# Minibinder mutations against a Rhizoctonia solani velvet domain protein

The target was a velvet domain-containing protein from the fungus Rhizoctonia solani, possibly just one domain of it.

Target sequence: MSNNFVTYPGIQEMYIGKPIPNVSGPFAGRTIRSQLEECQKPDLGRKFAKRDRRPVDPPPVIRLRMFEVLDEGTENQREEELPAESIETIGLVAHVDLFAAKPPPRTGFGSLEGAMQISPNSEYNSYNRGIGGQQDQIDESLLVVDENEVLTSAAFGSTFAHAVTIRDLKGESVVYFVFPDISVKIEGHFVLRYRCCNLRSRVAGSDDVPIMAELRR

Starting minibinder, 68 residues: SKERLRRLVRRLLRESKELTSSQKKKAEEVMMKLIDKYGDQISEKELEDQFPNLVKVMKYWFPNDTDN

Modelled complex:
């Protein structure tokens, strides 16, 4: 039997980016929604090419924000952001996965020129071929993630990090995950997926640790 | 001390029957970084109490890592 676990919409994934009603851990009795954000820094649009430069480049830095949901289910329901200094970081970890991003498989490419005149997702254009074959630019630019081709061996460095609290440029505390030595040594298109959890956190009725938030880039 | 915590992690991982060798290596890396940063704030009991959760998270994050 393969180790392919059946993926349920279970507790581990049920709450990604959603309010988590914690029953254990540092936020027991509180409902917390979490969000991951990539730190703002000049991005040349080639994040993996930038990460090939290990010695002096800033590493990938992912910010964690937490919001407590108050008066849930009432007219006065609201969220208040937790100050970073109030977020206990012991047990707070993040993981990054690397996936190949491939163009969608082509059907009828080139060899069936007549069949390619008919647009699959829009009204038939009067210039079937002459105006341009890029009527579906979003689909062409959207790469298909091959979840069966995990590229962990092509990623160098640690794929997980623990949270740290750091004072930002304005003197305010911020919680970060830093991946100081990740690089990719093969060419191609890749997607990074960050996920974080608190090892101490549980929700009612489950022994599983809920994933707090996810960021894809 | 941090060294006592490191020895505890290695023992718990070595004795684990739920993780593959690859998962154990990745779990050790996570825990060593936690100990390096927060080891002065972590008790051995707290680390032992949280170890089952680490196992669950490792199996979730690395479901395709298998021992032969």
């Amino acid at each position: 039997m393969s180790n392919n676990f059946v993926t349920y919409p279970g507790i581990q994934e049920m709450y990604i980016g959603k309010p988590i009603p914690n029953v254990s851990g540092p936020f027991a009795g509180r409902t917390i929604r979490s969000q991951l954000e990539e730190c703002q820094k000049p991005d040349l649009g080639r994040k993996f090419a930038k990460r090939d430069r290990r010695p002096v480049d800033p590493p990938p830095v992912i910010r964690l924000r937490m919001f407590e949901v108050l008066d849930e289910g009432t007219e006065n329901q609201r969220e208040e952001e937790l100050p970073a200094e109030s977020i206990e970081t012991i047990g707070l970890v993040a993981h990054v996965d690397l996936f190949a991003a491939k163009p969608p498989p082509r059907t009828g490419f080139g060899s069936l020129e007549g069949a390619m005149q008919i647009s699959p997702n829009s009204e038939y254009n009067s210039y079937n071929r002459g105006i341009g074959g890029q009527q579906d630019q979003i689909d062409e630019s959207l790469l298909v993630v091959d979840e069966n081709e995990v590229l962990t061996s092509a990623a160098f460095g640690s794929t997980f990090a623990h949270a740290v609290t750091i004072r930002d440029l304005k003197g305010e505390s911020v919680v970060y995950f830093v991946f100081p030595d990740i690089s990719v040594k093969i060419e191609g298109h890749f997607v990074l997926r960050y996920r974080c959890c608190n090892l101490r956190s549980r929700v009612a009725g489950s022994d599983d640790v809920p994933i707090m938030a996810e960021l894809r880039r | 001390s941090k060294e006592r915590l490191r020895r505890l992690v290695r023992r718990l991982l070595r004795e684990s029957k739920e993780l593959t060798s690859s998962q154990k290596k990745k779990a050790e890396e996570v825990m060593m970084k936690l100990i390096d940063k927060y080891g002065d704030q972590i008790s051995e009991k707290e680390l032992e109490d949280q170890f089952p959760n680490l196992v669950k998270v490792m199996k979730y994050w690395f479901p395709n890592d298998t021992d032969n």

The target's site combined strand residues, including H95, F160, H162 and C197, with loops carrying I90, L199, R200 and V209. The binder's second helix lay along target F160 to V164, while its third faced the region around target L199.

Nothing was measured in a lab: both the structures and the effect of each mutation came from computer prediction. Each candidate was built on, and compared with, the best design up to that point, called the reference.

## 1. N53T and L54M

Together, N53T and L54M were predicted to worsen binding. In helix 3, N53 had hydrogen-bonded to target R202 and the L199 backbone while resting against L199 and V209, and L54 had only grazed L199. The candidate could not be placed reliably on the target. Shorter, branched threonine may have missed asparagine's bonds, but either mutation could have been responsible. Neither was kept.

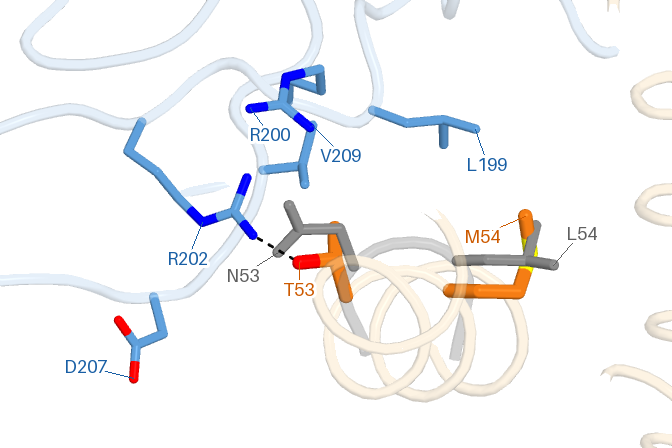
N53T and L54M near target L199, R200, R202, D207 and V209, with old side chains in gray, new ones in orange and target residues in blue. In every panel, a dashed line is a polar contact in that particular model; the discussion ignores those that don't recur across predictions.

## 2. L54A

Following L54A, the binder was expected to bind far more tightly. Like leucine, alanine only brushed target L199. Elsewhere, binder K56 reached target G10 and Y60 reached target Y8 and I11, while losses included the salt bridge from binder E46 to target R200. The small, helix-friendly residue may have let helix 3 settle differently, though its own contact explained little. This became the reference.

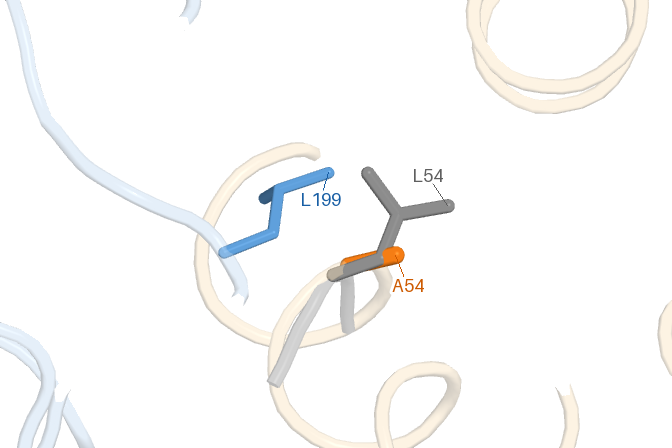
L54A beside target L199.

## 3. L34W

L34W left the modelled hold on the target far looser. In helix 2, L34 had sat against target H162, and with tryptophan there was no dependable bound structure. The large, rigid indole probably did not fit the space leucine had filled. L34 stayed.

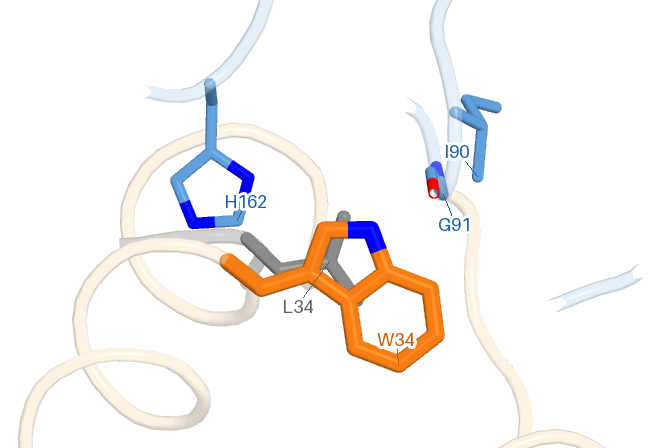
L34W with target I90, G91 and H162.

## 4. Y60L

The Y60L mutant was classed as strongly affinity-reducing in the prediction. Near the end of helix 3, Y60 had contacted target Y8, I11, E13 and I211 and hydrogen-bonded to E13 and R195. Leucine could make no side-chain hydrogen bonds, and the model found no convincing way to seat this candidate. This particular design seemed to depend on the tyrosine, so the mutation was dropped.

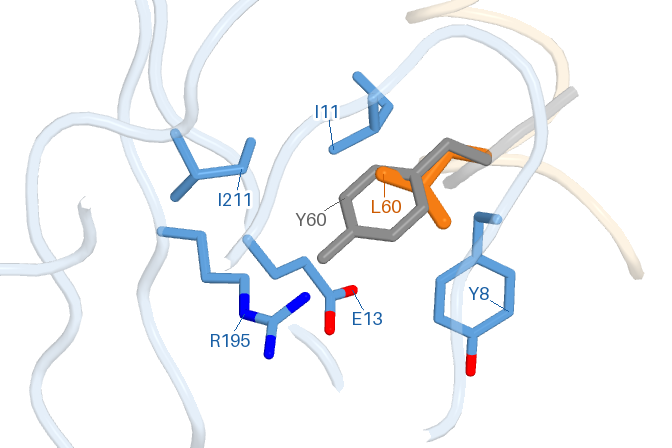
Y60L among target Y8, I11, E13, R195 and I211.

## 5. Q50M

The Q50M variant appeared, in the model, to bind far more strongly. Glutamine in helix 3 had leaned on target R200, whereas methionine covered both R200 and L199. A flexible, nonpolar side chain plausibly suited the leucine and the hydrocarbon stem of the arginine. Binder E29 also gained a hydrogen bond to target S158, and binder K37 met target H162. The reference now carried L54A and Q50M.

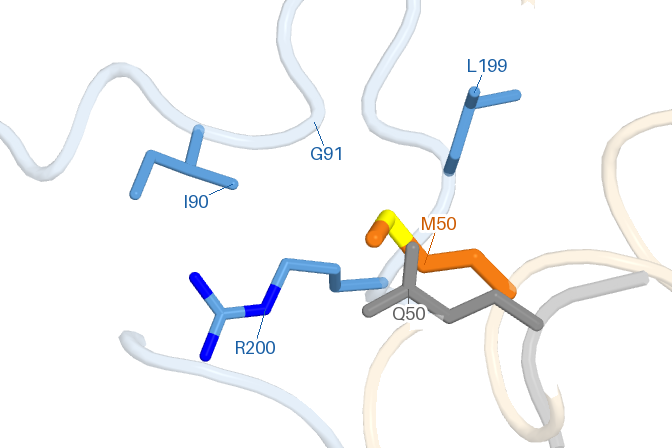
Q50M near target I90, G91, L199 and R200.

## 6. S16N

With S16N, predicted binding held about level. This binder loop position had no lasting contact with the target as either serine or asparagine, so exchanging small polar residues probably had little to act on. It was not adopted.

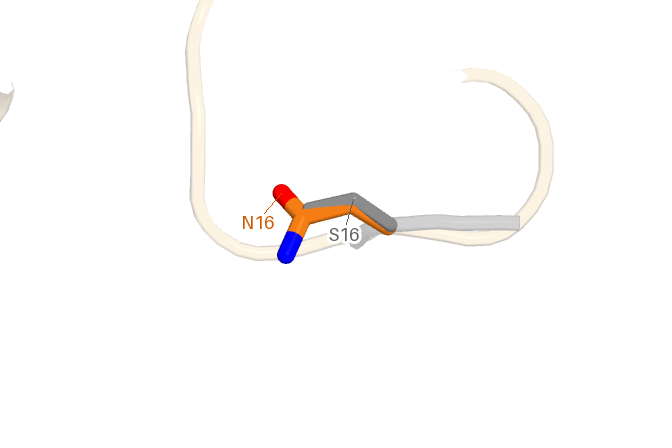
S16N, with no target residue near enough to show.

## 7. K25D

After K25D, the binder was expected to bind about as tightly as the reference. Neither residue at this helix 2 position engaged the target consistently, which may explain why a charge reversal was tolerated. Binder K26 picked up target F160, while binder W61 lost target V93. K25 remained.

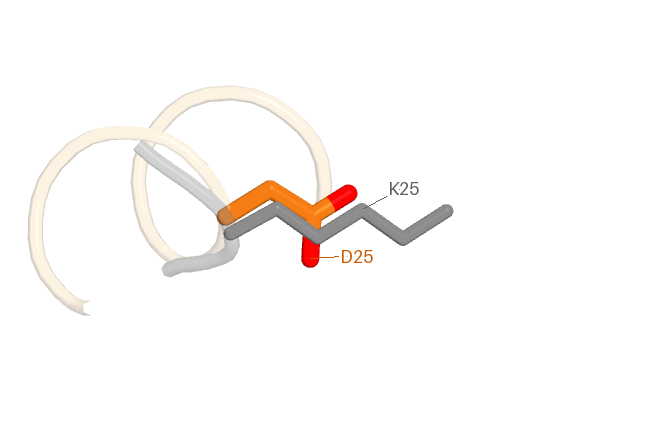
K25D, too far from the target for any of its residues to appear.

## 8. Y38Q

Y38Q loosened the predicted hold. In helix 2, Y38 had packed against target I90 and hydrogen-bonded to T89 and the A163 backbone. Glutamine kept the T89 bond and I90 contact but lost the bond to A163, and binder K37 slipped off target H162 and V164. A flexible amide was probably a poorer partner for isoleucine than a broad ring. The reference stood.

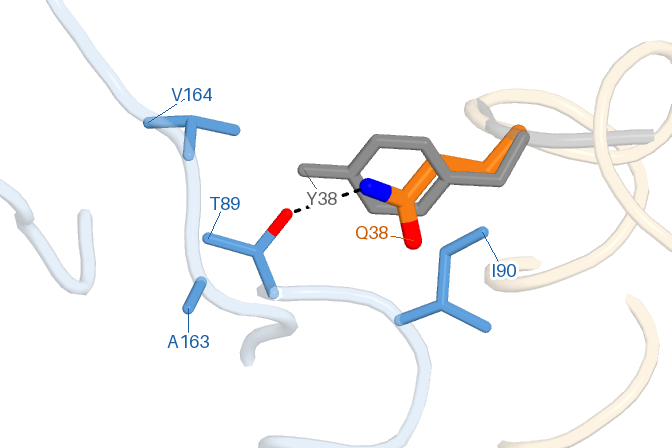
Y38Q with target T89, I90, A163 and V164.

## 9. Y38W and N53Q

The Y38W and N53Q pair was computed to be roughly affinity-neutral. W38 still lay against target I90, without either of tyrosine's hydrogen bonds. Q53 kept its packing on target L199 and V209, but bonded to the S201 backbone instead of R202 and the L199 backbone. Retaining a ring and an amide may have been enough, although opposing effects could have cancelled. Neither was carried forward.

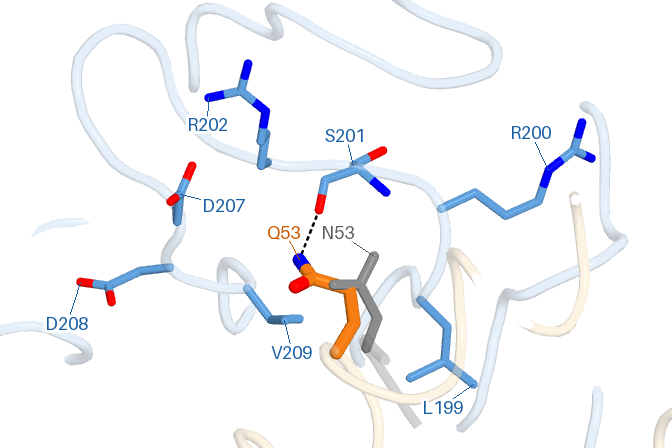
N53Q beside target L199, R200, S201, R202, D207, D208 and V209.

## 10. M31W and L34Y

The M31W and L34Y variant seemed, by prediction, to bind less strongly. Position 31 in helix 2 had no stable target contact before or after. Y34 still touched target H162 but lacked L34's backbone hydrogen bond to it, and binder E29 and K33 both lost their bonds to target S158. As with L34W, a ring may have crowded this spot, though M31W could have contributed. Both were discarded.

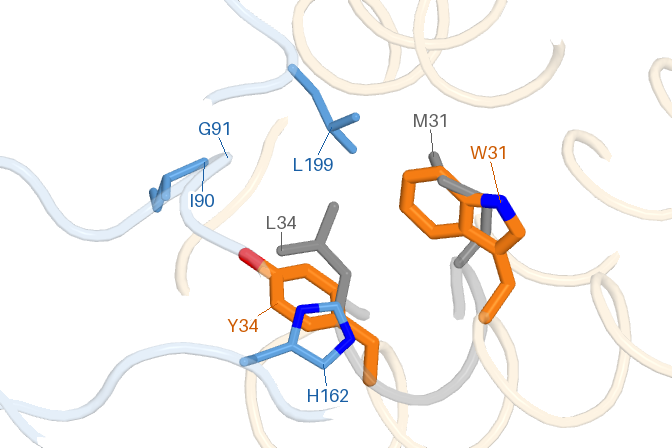
L34Y and M31W near target I90, G91, H162 and L199.

## 11. Y38F

For Y38F, modelled binding held about steady. Phenylalanine stayed against target I90 but, lacking the hydroxyl, made no bonds to T89 or A163. Set beside glutamine and tryptophan, this suggested that the ring mattered more than the hydrogen bonds. Binder Y60 also traded its bonds to target E13 and R195 for one to D208. Y38 was retained.

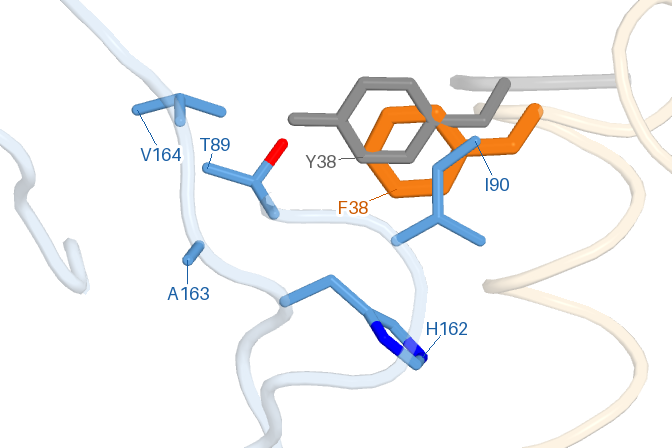
Y38F with target T89, I90, H162, A163 and V164.

## 12. I42V and K59R

Following I42V and K59R, the binder was predicted to bind much like the reference. In the loop before helix 3, valine preserved isoleucine's nonpolar contact with target I90. Position 59 in helix 3 stayed positive and had no regular target partner either way. These conservative swaps were not kept.

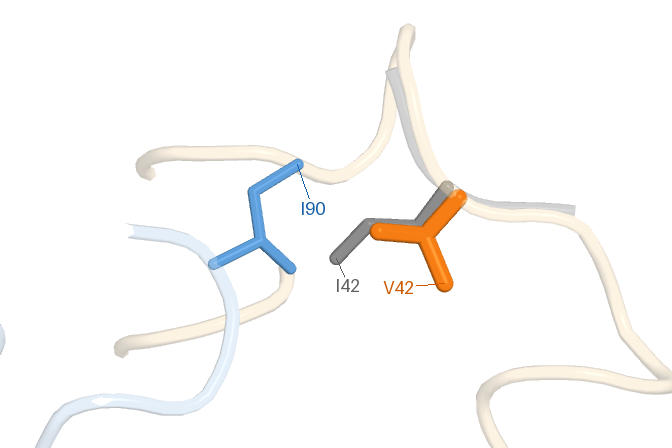
I42V beside target I90.

## 13. P52E and Y60L

P52E and Y60L together tightened the computed hold. In helix 3, P52 had just skimmed target R202, and E52 made no persistent contact. L60 gave up tyrosine's hydrogen bonds to target E13 and R195, kept packing against Q12 and I211, and added P9. Binder W61 gained a backbone hydrogen bond to target R195, and binder K56 reached target V209.

Y60L alone had fared very badly in candidate 4, but that design lacked both Q50M and P52E. Either might have changed how the helix accommodated leucine, so neither new mutation could be credited alone. Both entered the reference.

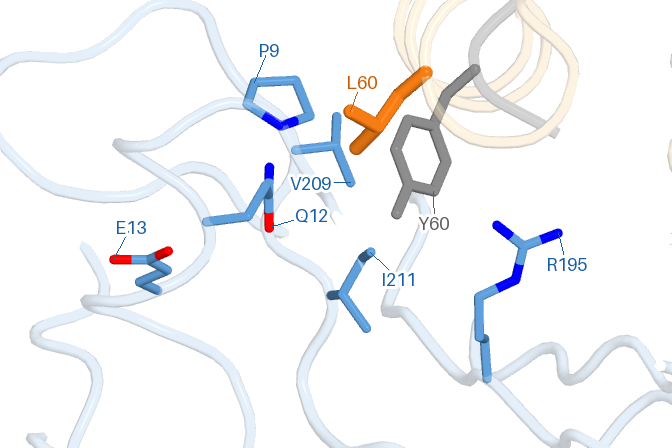
Y60L among target P9, Q12, E13, R195, V209 and I211.

## 14. M31N

M31N came out as about affinity-neutral in the model. Methionine had made only a glancing contact with target L199, so there was probably little to lose when polar asparagine made none. Nearby, binder K33 and L34 gained backbone-involving hydrogen bonds with target F160 and H162, respectively. The reference was unchanged.

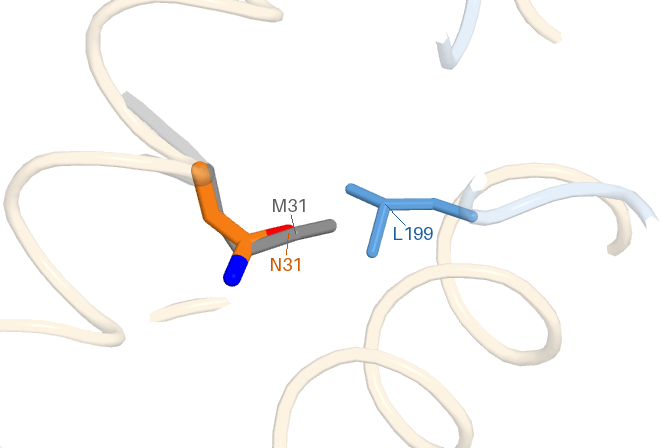
M31N near target L199.

## 15. E29G

The E29G variant appeared to match the reference in predicted strength. Glutamate in helix 2 had rested on target F160, and glycine lost that contact. Binder V30 and F62 had also covered this ring in the starting design, so E29's share may have been dispensable. The mutation was not taken up.

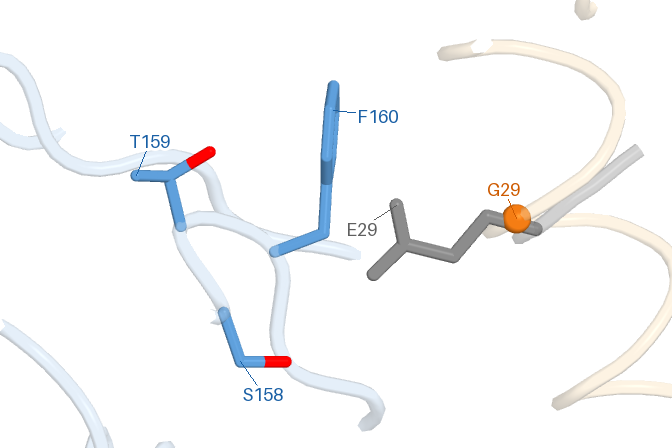
E29G with target S158, T159 and F160.

## 16. L60T

With L60T, computed binding stayed about the same. Leucine had nestled against target P9, Q12 and I211, while the smaller threonine scarcely reached Q12. That packing apparently contributed little in this background. L60 stayed.

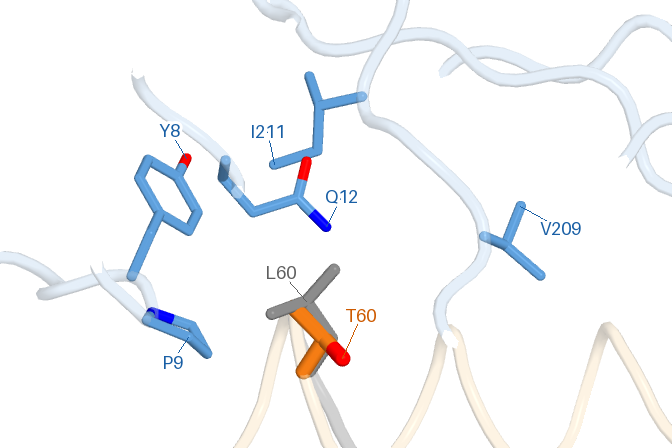
L60T near target Y8, P9, Q12, V209 and I211.

## 17. K33Q

After K33Q, the binder was expected to hold on about as tightly as before. In helix 2, glutamine preserved lysine's hydrogen bond to target S158, and added both a bond and packing with H162. The positive charge seemed unnecessary, but the additions brought no clear gain. K33 was kept.

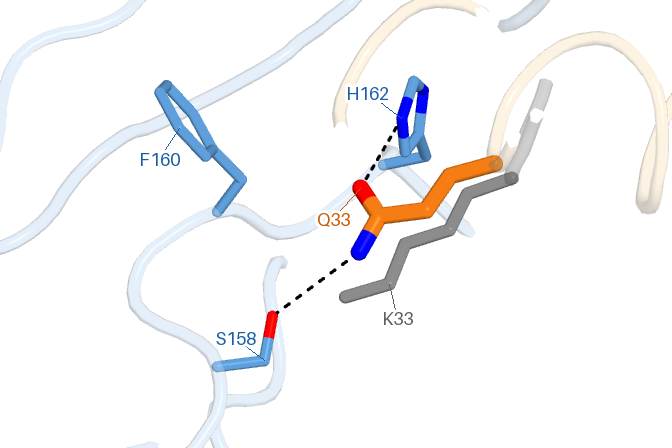
K33Q with target S158, F160 and H162.

## 18. L60N

L60N left the predicted hold essentially as it was. Asparagine lost leucine's contacts with target P9 and I211 and only brushed Q12, while binder V57 lost target C197. Like threonine, it suggested that this reference did not need a large hydrophobe at position 60. It was not adopted.

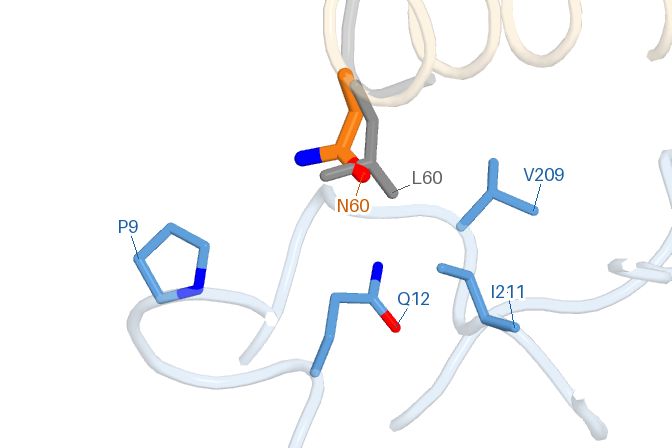
L60N near target P9, Q12, V209 and I211.

## What this target wants from a binder

The best design was candidate 13, carrying Q50M, P52E, L54A and Y60L. It was predicted to bind far better than the start, with a confidently modelled interface.

Final sequence: SKERLRRLVRRLLRESKELTSSQKKKAEEVMMKLIDKYGDQISEKELEDMFENAVKVMKLWFPNDTDN

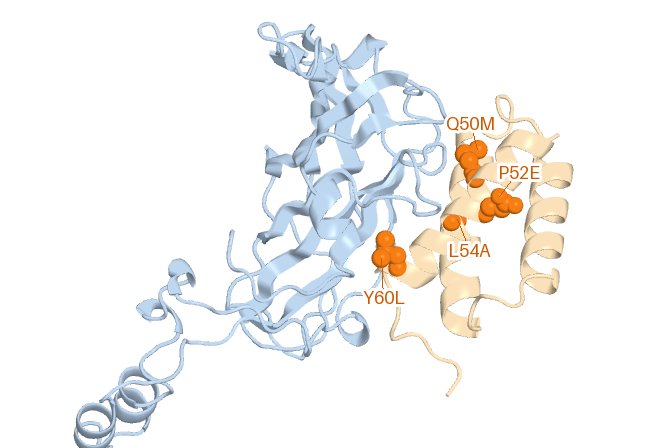
The final complex, with the target in pale blue, the binder in pale orange and the side chains that differ from the start as orange spheres.

The predictions favored a largely nonpolar interface across two binder helices. In helix 3, the large gains came from methionine at 50, against target L199 and R200, and from small alanine at 54. An amide at 53 appeared to suit the target's L199 to R202 loop, although that position was never changed alone. In helix 2, the predictions favored leucine at 34 against target H162 and an aromatic ring at 38 against target I90.

Binder V30, V57, M58, W61 and F62 covered much of the remaining surface, including target H95, F160 and C197. W61 was especially deeply involved, but none of these was mutated, so their importance was inferred from contacts alone.

The predictions argued against bulky rings at binder position 34, glutamine at 38 and the N53T and L54M pairing. Positions 16, 25, 29, 31, 33, 42 and 59 accepted the substitutions described as neutral above. Position 60 depended on context: replacing tyrosine with leucine was very costly in an earlier design, yet with M50 and E52 present, leucine, threonine and asparagine gave similar predicted binding.